Designing a minibinder against bacterial trehalose 6-phosphate phosphatase

The surface this minibinder covered on bacterial trehalose 6-phosphate phosphatase was made up of a stretch of beta strand, nearby helices and the loops around them, with aromatic side chains set among charged ones. Every complex described here was modeled, so the structures and binding outcomes are predictions and none was measured.

Target sequence: MSHRPLPPPGEKFWKHIEAAPSKLLFLDYDGTLAPFRENRHEAIPYPGVREVLEKILESGGCRVVLISGRWTKDLPPLLGLKKLPEIWGSHGLERFFPNGHYEVAALSDKEVRGLAEAKDLVNKAGLGHHSEQKPGCLALHWRGLDENARDRLISRIEDKLAPLARKTGLVLKEFDGGLELRSPGRNKGDAVRTVLSEEGLETVCAYLGDDLTDEDAFKAVEGRGLGILVRKQWRSTAAAAWLKPPEELIRFLERWAEVCSGVQGNGALVPECES

Starting binder: MKVFKFKDLSKPRTKKFVKEYVKENGLKLKSKEKDDFKNSVSLEELENAKEVEVETDDLEEAGKFYEAKMKYLAKKQ

Backbone model:
């Protein structure tokens, strides 16, 4: 992990991407393309992001893959895109293909019952309004709570969720703004590795993410491309570059769009996205 | 849109859930042996099938299907 603030992506990276016969852009959503909101259903993209994403998608010059902790069904209303890219939802348990295919990884019987029991425990503790249920996961959100309120929330439920996690094989894990009980079967790194295995070795990628759950994905792109932390405030990370949203993020995406569109104008560097 | 492939229809709980939910909601099925979708599938067809795919209109319908499956499978026998 890097313990010192990293620079933004440099010209070596851009030259590498420009020269790559195949280009791949991985994007987290929350905290990366969109600001955090206390009401998660109101977290639309930063102004300008939707427009540049449309430009990238319409160019046909690269493969775009969203990787999110959100339930996949909850992303289209926030995104507002004409056509959806490939989406891995629920930390990689769901996969939506642009042609309309959709898959959800199976859970064990123990995991299914464990998540149902966890939901009951959370409701009995009076924490239902802090909870989010999605495939393979039950999350408790505390963004907007002060430290004392957060500590009280944790003290009411952790003693019950930790033994449940051990009994069921689920993992209890903290993320930026919450705590979640989650199936360990898939993570964002697994999604990245799967997509990269579908690409030739000459494909060069970037992964943009902000949260602890993106750290597995940053590690997964090592040797194949650039992991990029997207946050206003620096933190230690496995990423190799750092961008501040929304301005530096938008400049990065605009340049990515130029690289994809300029390649189309030449014809010689049009990506090969078919398998 | 295709939501799920049921490769383990020999499991009684999965089979029962699929039969009930698909019938009640009028969902289309596509069997491994056929490319055509059906609005209803006979009990005999489901009983003998090893693999089917459920077609939904959109991700929201897929989400409702997933929730129903999880509630059904979470119940103790």
């Amino acid at each position: 992990m890097s313990h010192r603030p990293l620079p933004p992506p440099g010209e070596k990276f851009w030259k590498h991407i420009e020269a790559a016969p195949s280009k791949l852009l991985f994007l987290d959503y929350d905290g990366t393309l969109a600001p955090f909101r206390e009401n998660r259903h109101e977290a639309i993209p930063y102004p300008g992001v939707r427009e540049v994403l449309e430009k990238i998608l319409e160019s046909g010059g690269c493969r775009v893959v969203l990787i999110s902790g959100r339930w996949t069904k909850d992303l289209p209303p926030l995104l507002g895109l004409k056509k959806l890219p490939e989406i891995w939802g629920s930390h990689g348990l769901e996969r939506f293909f642009p042609n309309g295919h959709y898959e959800v990884a199976a859970l064990s019987d123990k995991e299914v019952r464990g998540l149902a029991e966890a939901k009951d425990l959370v409701n009995k503790a009076g924490l239902g309004h802090h909870s989010e249920q999605k495939p393979g996961c039950l999350a408790l959100h505390w963004r907007g709570l002060d430290e004392n309120a957060r500590d009280r929330l944790i003290s009411r439920i952790e003693d019950k969720l930790a033994p449940l996690a051990r009994k069921t094989g689920l993992v209890l894990k903290e993320f930026d703004g919450g705590l979640e009980l989650r199936s360990p079967g898939r993570n964002k790194g697994d999604a990245v590795r799967t997509v990269l295995s579908e690409e030739g070795l000459e494909t060069v990628c970037a992964y943009l993410g902000d949260d602890l759950t993106d750290e597995d994905a940053f590690k997964a792109v090592e040797g194949r491309g650039l992991g990029i932390l997207v946050r206003k405030q620096w933190r230690s990370t496995a990423a190799a570059a750092w961008l501040k949203p929304p301005e530096e993020l938008i400049r990065f995406l605009e340049r990515w769009a130029e690289v994809c569109s300029g390649v189309q104008g030449n014809g010689a560097l049009v990506p090969e996205c078919e398998s | 849109m295709k939501v799920f492939k049921f490769k383990d229809l020999s499991k009684p709980r999965t089979k029962k859930f699929v039969k009930e939910y698909v019938k009640e909601n009028g969902l289309k099925l596509k069997s491994k042996e056929k490319d055509d979708f059906k609005n209803s599938v006979s009990l005999e067809e489901l009983e003998n099938a090893k693999e089917v795919e459920v077609e939904t209109d959109d991700l929201e319908e897929a989400g409702k299907f997933y929730e129903a499956k999880m509630k059904y499978l979470a119940k103790k026998q």

In the starting model, the binder's third helix made most of the contacts. Its L59 sat against target T72, K73, P76, F96 and Y102, and its E60 formed a salt bridge with target K73. Further along, binder A62 met target Y102, Y66 met V104 and P135, E67 met W71, and M70 met V112. On the binder's first strand, F4 rested against target V104.

A script chose the swaps, and each trial was built on and compared with the best design so far, which I call the parent. Swaps always refer to binder residues.

Trial 1 was M1Y, and it ranked worse than the parent. The methionine at the binder's N-terminus had only grazed target G100, and the tyrosine only grazed N99. The aromatic ring found no real surface to cover, though such faint contacts do not explain the drop. The swap was discarded.

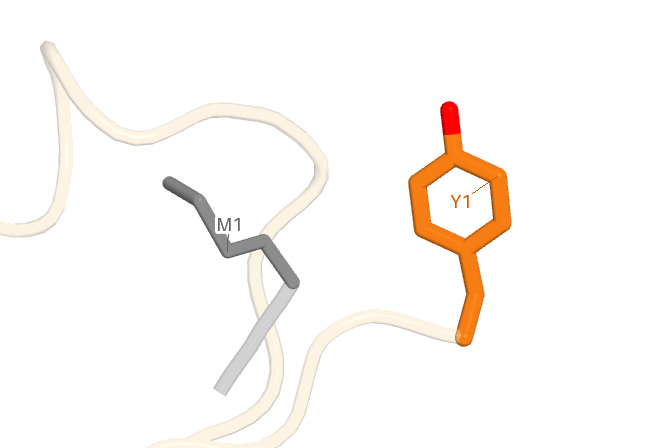
M1Y, with the old binder overlaid on the new pose and no target residue close enough to draw; close-ups show old side chains in gray, new ones in orange and target residues in blue. The close-ups each come from a single predicted structure, whose polar contacts are dashed; a bond that most other predictions lack is treated as absent in the text.

Trial 2 combined F4Y, K5L and E67D, and was predicted to improve binding greatly. Where F4 had leaned on target V104, Y4 lay against G100 and made backbone hydrogen bonds with G100 and Y102. Its neighbor K5 had lacked a steady contact, whereas L5 settled against target Y102, a suitable partner for a hydrophobic side chain. On the third helix, the shorter D67 only brushed target W71 and Q133. Elsewhere, binder F6 gained a backbone hydrogen bond with target Y102 and a contact with E103, and binder E53 gained a hydrogen bond to H101.

This pattern suggested that the binder's first strand had paired with the target's strand, as in a beta sheet. The bonds at position 4 came from the backbone, so they were no evidence for the tyrosine hydroxyl itself. No single swap could take the credit, and all three went into the new parent.

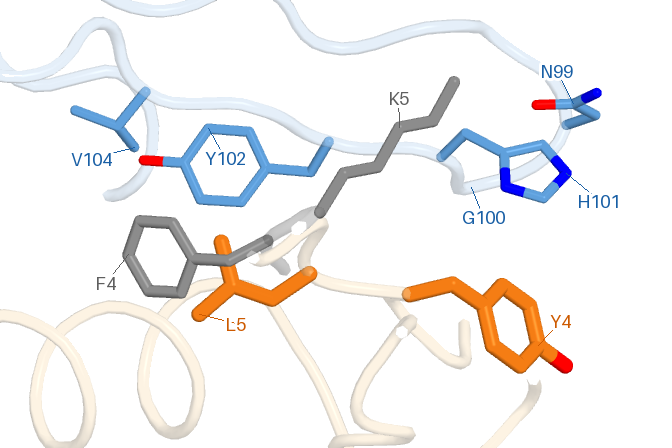
F4Y and K5L beside target N99, G100, H101, Y102 and V104, with the old binder overlaid on the new pose.

Trial 3 introduced K11Y, L59I and E60L, and ranked far worse. The variant could not be placed on the target with confidence, leaving no new contacts to interpret. In the parent, loop residue K11 had been at the fringe of target L107 and D109, L59 had filled the patch around F96 and Y102, and E60 had paired with K73 while lying near the like-charged D74. Leucine cannot form that salt bridge, and isoleucine branches closer to the backbone than leucine and suits a helix less well. Either could have mattered, as could K11Y. The parent stayed.

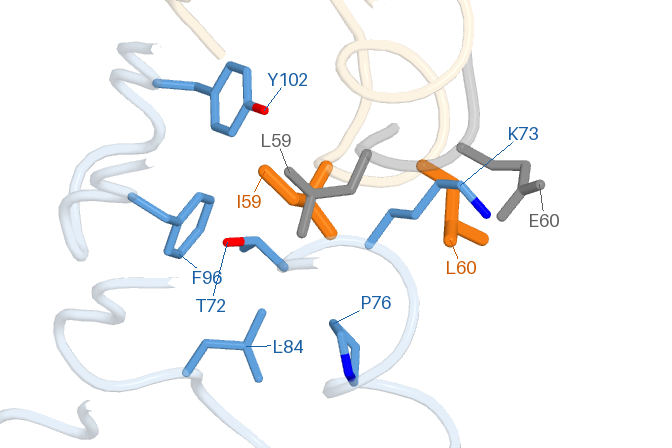
L59I and E60L, with target T72, K73, P76, L84, F96 and Y102.

Trial 4, K34P, left predicted binding about the same. Neither the lysine nor the proline in this binder loop held a steady contact with the target. Binder E53 stopped resting against target H101, at no evident cost. The swap was not kept.

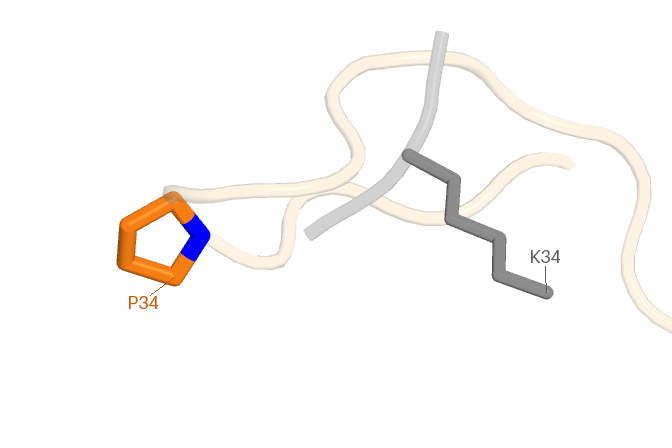
K34P, with the old binder overlaid on the new pose and no target residue near enough to show.

Trial 5 was L59M, which was predicted to impair binding severely. The methionine still reached target T72, K73, P76 and F96, but lost Y102. The binder's first strand rearranged too: Y4 lost its backbone hydrogen bond to target G100 and leaned on Y102, V3 traded side-chain contact with Y102 for a backbone bond, and M1 left F96. Leucine's compact, forked end probably filled this patch in a way that a slimmer, more flexible methionine could not, and may have helped keep the strand in register. L59 was retained.

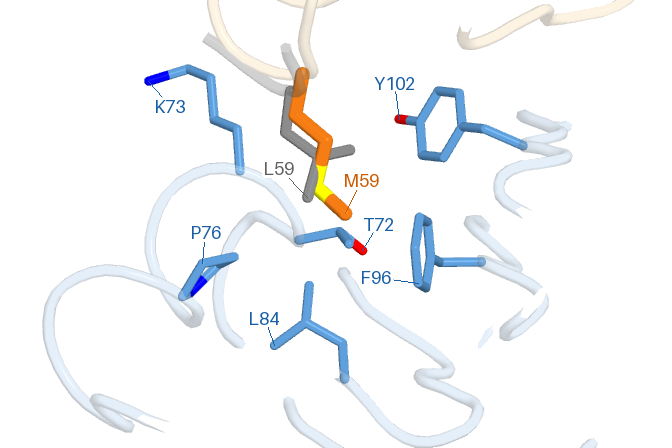
L59M among target T72, K73, P76, L84, F96 and Y102.

Trial 6, E53N, ranked better. On the binder's third strand, the glutamate had lain against target H101 and hydrogen bonded to it, while the shorter, neutral asparagine hardly reached it. Binder M1 also lost contact with target F96, and F6 with E103. Since these were all losses, the contacts did not explain the gain. One possibility is that removing a charge next to the paired strands was worth more than the hydrogen bond. This design became the parent.

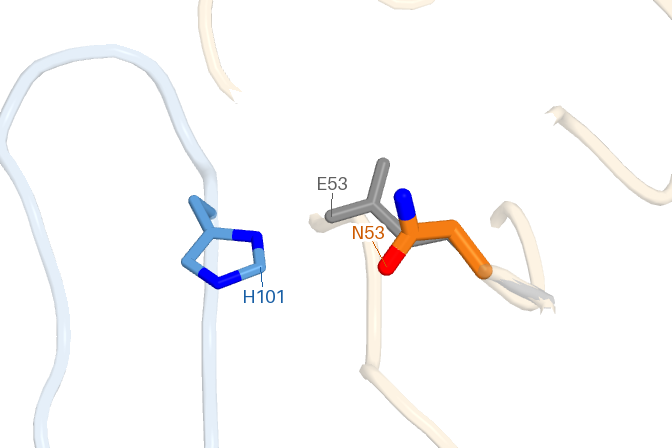
E53N next to target H101.

Trial 7 tested A62G, and it ranked far worse. The alanine's methyl group had rested on target Y102, and without it no reliable bound arrangement emerged. Glycine both removes that hydrophobic contact and makes a helix more flexible, so the cause could have been the interface, the binder's fold or both. A62 stayed.

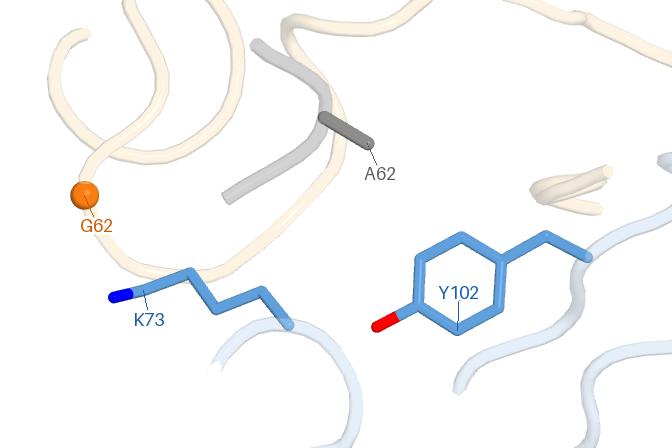
A62G near target K73 and Y102, with the variant overlaid on the earlier design's pose.

In trial 8, Y4F, D35P and E60P together were predicted to impair binding sharply. F4 lay against target Y102 without the backbone bonds that Y4 had made, and binder F6 lost its backbone bond to Y102 as well. P35 gave up the aspartate's faint contact with target N99, while P60 only skimmed K73, with no salt bridge. Binder M1 and F37 also came away from target N99 and H101, respectively. Both the strand pairing and the charge pair were gone, and proline may have strained the third helix, but the blame could not be divided among the swaps. None was kept.

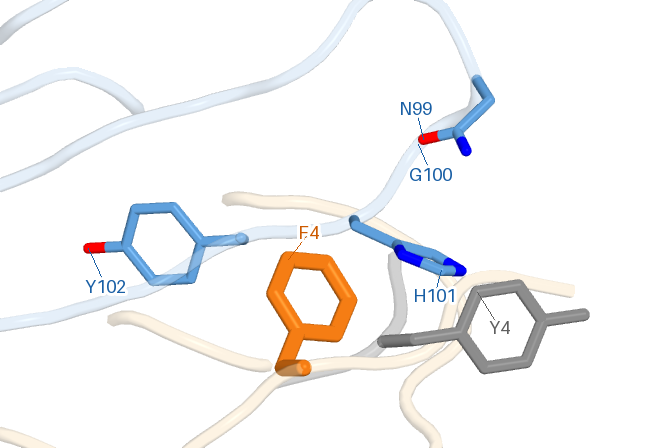
Y4F alongside target N99, G100, H101 and Y102.

Trial 9 brought together K34P, E45D and D67E, and ranked about level with the parent. Position 34 in the loop and position 45 in the second helix had no steady target contact before or after. D67 rested against target W71 in this parent, and the longer glutamate did the same. With the contacts essentially preserved, a neutral result was unsurprising, and the parent stood.

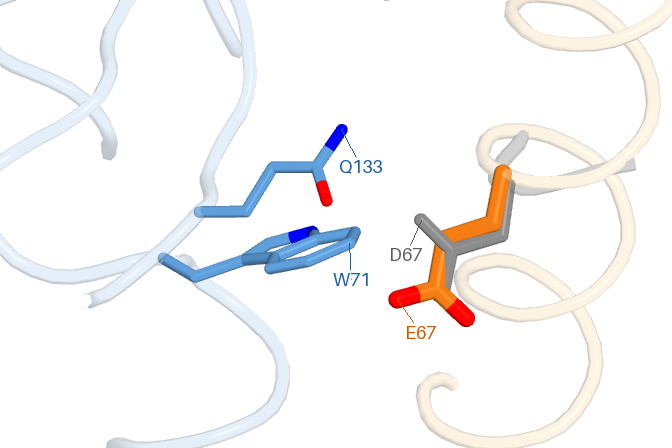
D67E with target W71 and Q133.

Trial 10, with K2R, F6W and E60W, ranked worse. R2 grazed target G100 just as the lysine had. W6 kept the contact with target H101 and the backbone bond to Y102, and extended to E103. W60 lay against target K73 but could not form a salt bridge. Meanwhile binder M1 regained target F96 and D67 lost W71. The missing charge pair was a plausible cause, although it was not isolated, and the extra aromatic surface brought no net benefit. These swaps were dropped.

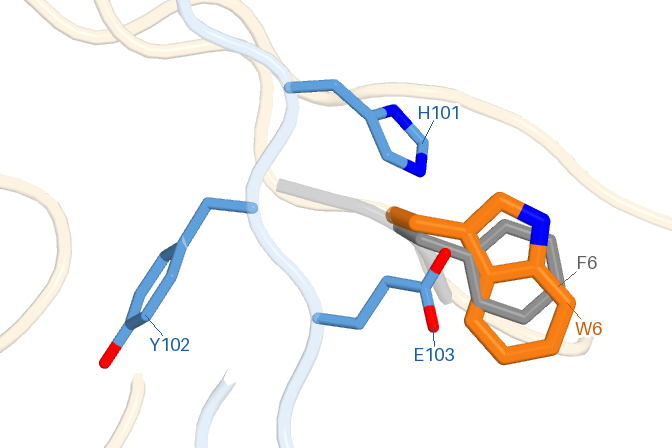
F6W beside target H101, Y102 and E103.

Trial 11 was E33D, with no appreciable change in predicted binding. The swap shortened an acidic loop residue that had no lasting contact with the target in either form. Binder F6 picked up target E103 again, apparently to little effect, and the parent was kept.

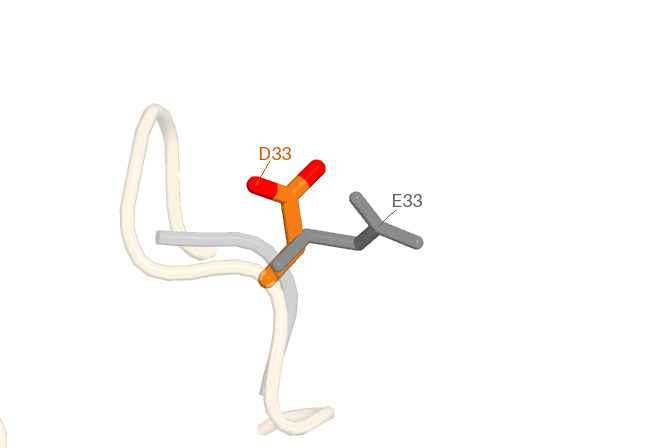
E33D, with no target residue close enough to appear.

Trial 12 made V3I, A62F and Y66F, and ranked far worse. V3 had rested on target Y102, whereas I3 moved onto H101 and formed a backbone bond with Y102. F62 still met Y102, but with a whole ring in place of a methyl group. F66 kept target W71 and P135 and traded V104 for K134. Binder M1, Y4 and D67 lost their packing against target N99, G100 and W71, respectively. Crowding at position 62 could have displaced both helix and strand, though the other swaps may have contributed. The variant was set aside.

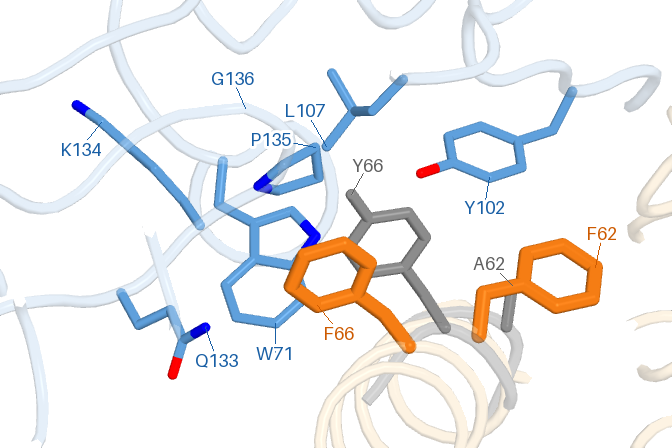
Y66F and A62F, with target W71, Y102, L107, Q133, K134, P135 and G136.

Trial 13 tried D67E alone, and predicted binding was essentially unchanged. Both acidic side chains lay against target W71, so their difference in length seemed unimportant. Because this reversed one swap from trial 2, it also suggested that the earlier gain came mainly from F4Y, K5L or the pair. D67 remained.

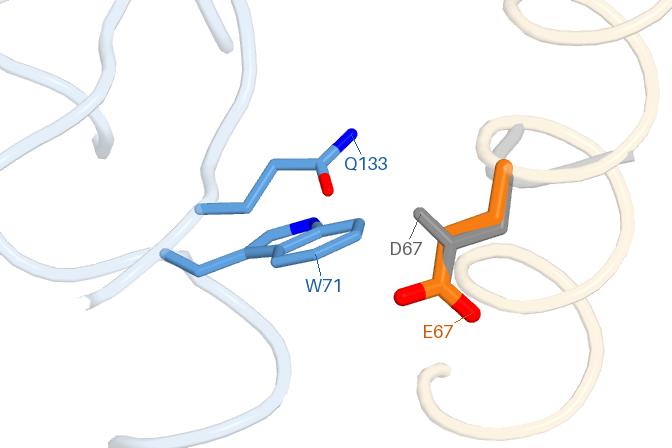
D67E near target W71 and Q133.

Trial 14 applied K34P to the current parent, and it ranked about the same. Position 34 again made no steady contact with the target. Binder Y4 lost its packing against target G100 but kept its backbone bonds, which may have been the more important part. The swap was not adopted.

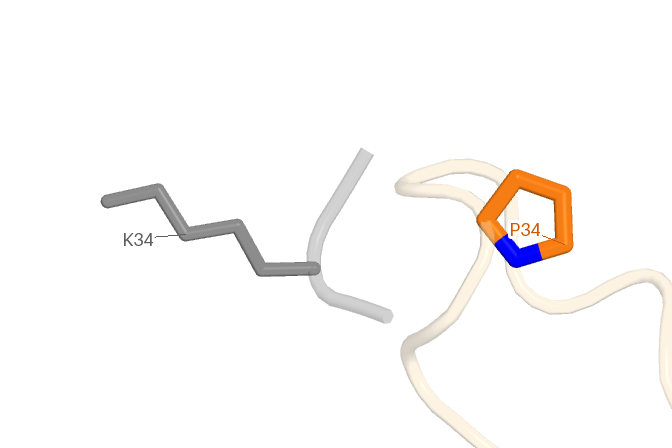
K34P, with the old binder overlaid on the new pose and no target residue within drawing range.

The best design overall was the one from trial 6, carrying F4Y, K5L, E53N and E67D. It ranked far better than the start, and its interface was predicted with confidence.

Final binder: MKVYLFKDLSKPRTKKFVKEYVKENGLKLKSKEKDDFKNSVSLEELENAKEVNVETDDLEEAGKFYDAKMKYLAKKQ

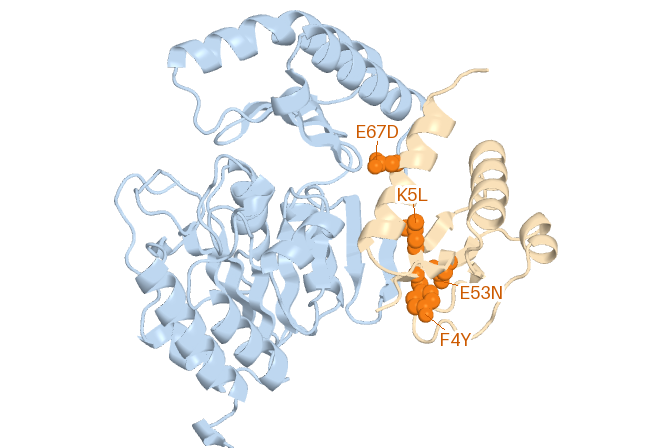
The whole final complex, with the target in pale blue, the binder in pale orange and the side chains that differ from the start as orange spheres.

The predictions favored a binder that engaged target Y102 with both a strand and a helix. On the strand, Y4 and F6 supplied backbone hydrogen bonds to the target's G100 to Y102 stretch, hydrophobic V3 and L5 lay against Y102, and aromatic F6 and nearby loop residue F37 covered H101. At binder position 53, neutral asparagine was preferred to glutamate.

On the helix, the models favored leucine at 59 for the patch around target F96 and Y102, and a small alanine at 62. Glutamate at 60, opposite target K73, looked worth keeping, since every variant lacking it ranked lower, though always with other swaps present. Y66 and M70 extended the hydrophobic contact toward target W71, V104, P135 and V112, but neither was tested alone. Position 67 accepted either acid, and the swaps at 33, 34 and 45 made little difference. The predictions argued against methionine at 59, glycine at 62 and tyrosine at 1 and, less directly, against a bulky ring at 62, proline at 60 or anything that pulled the paired strands out of register.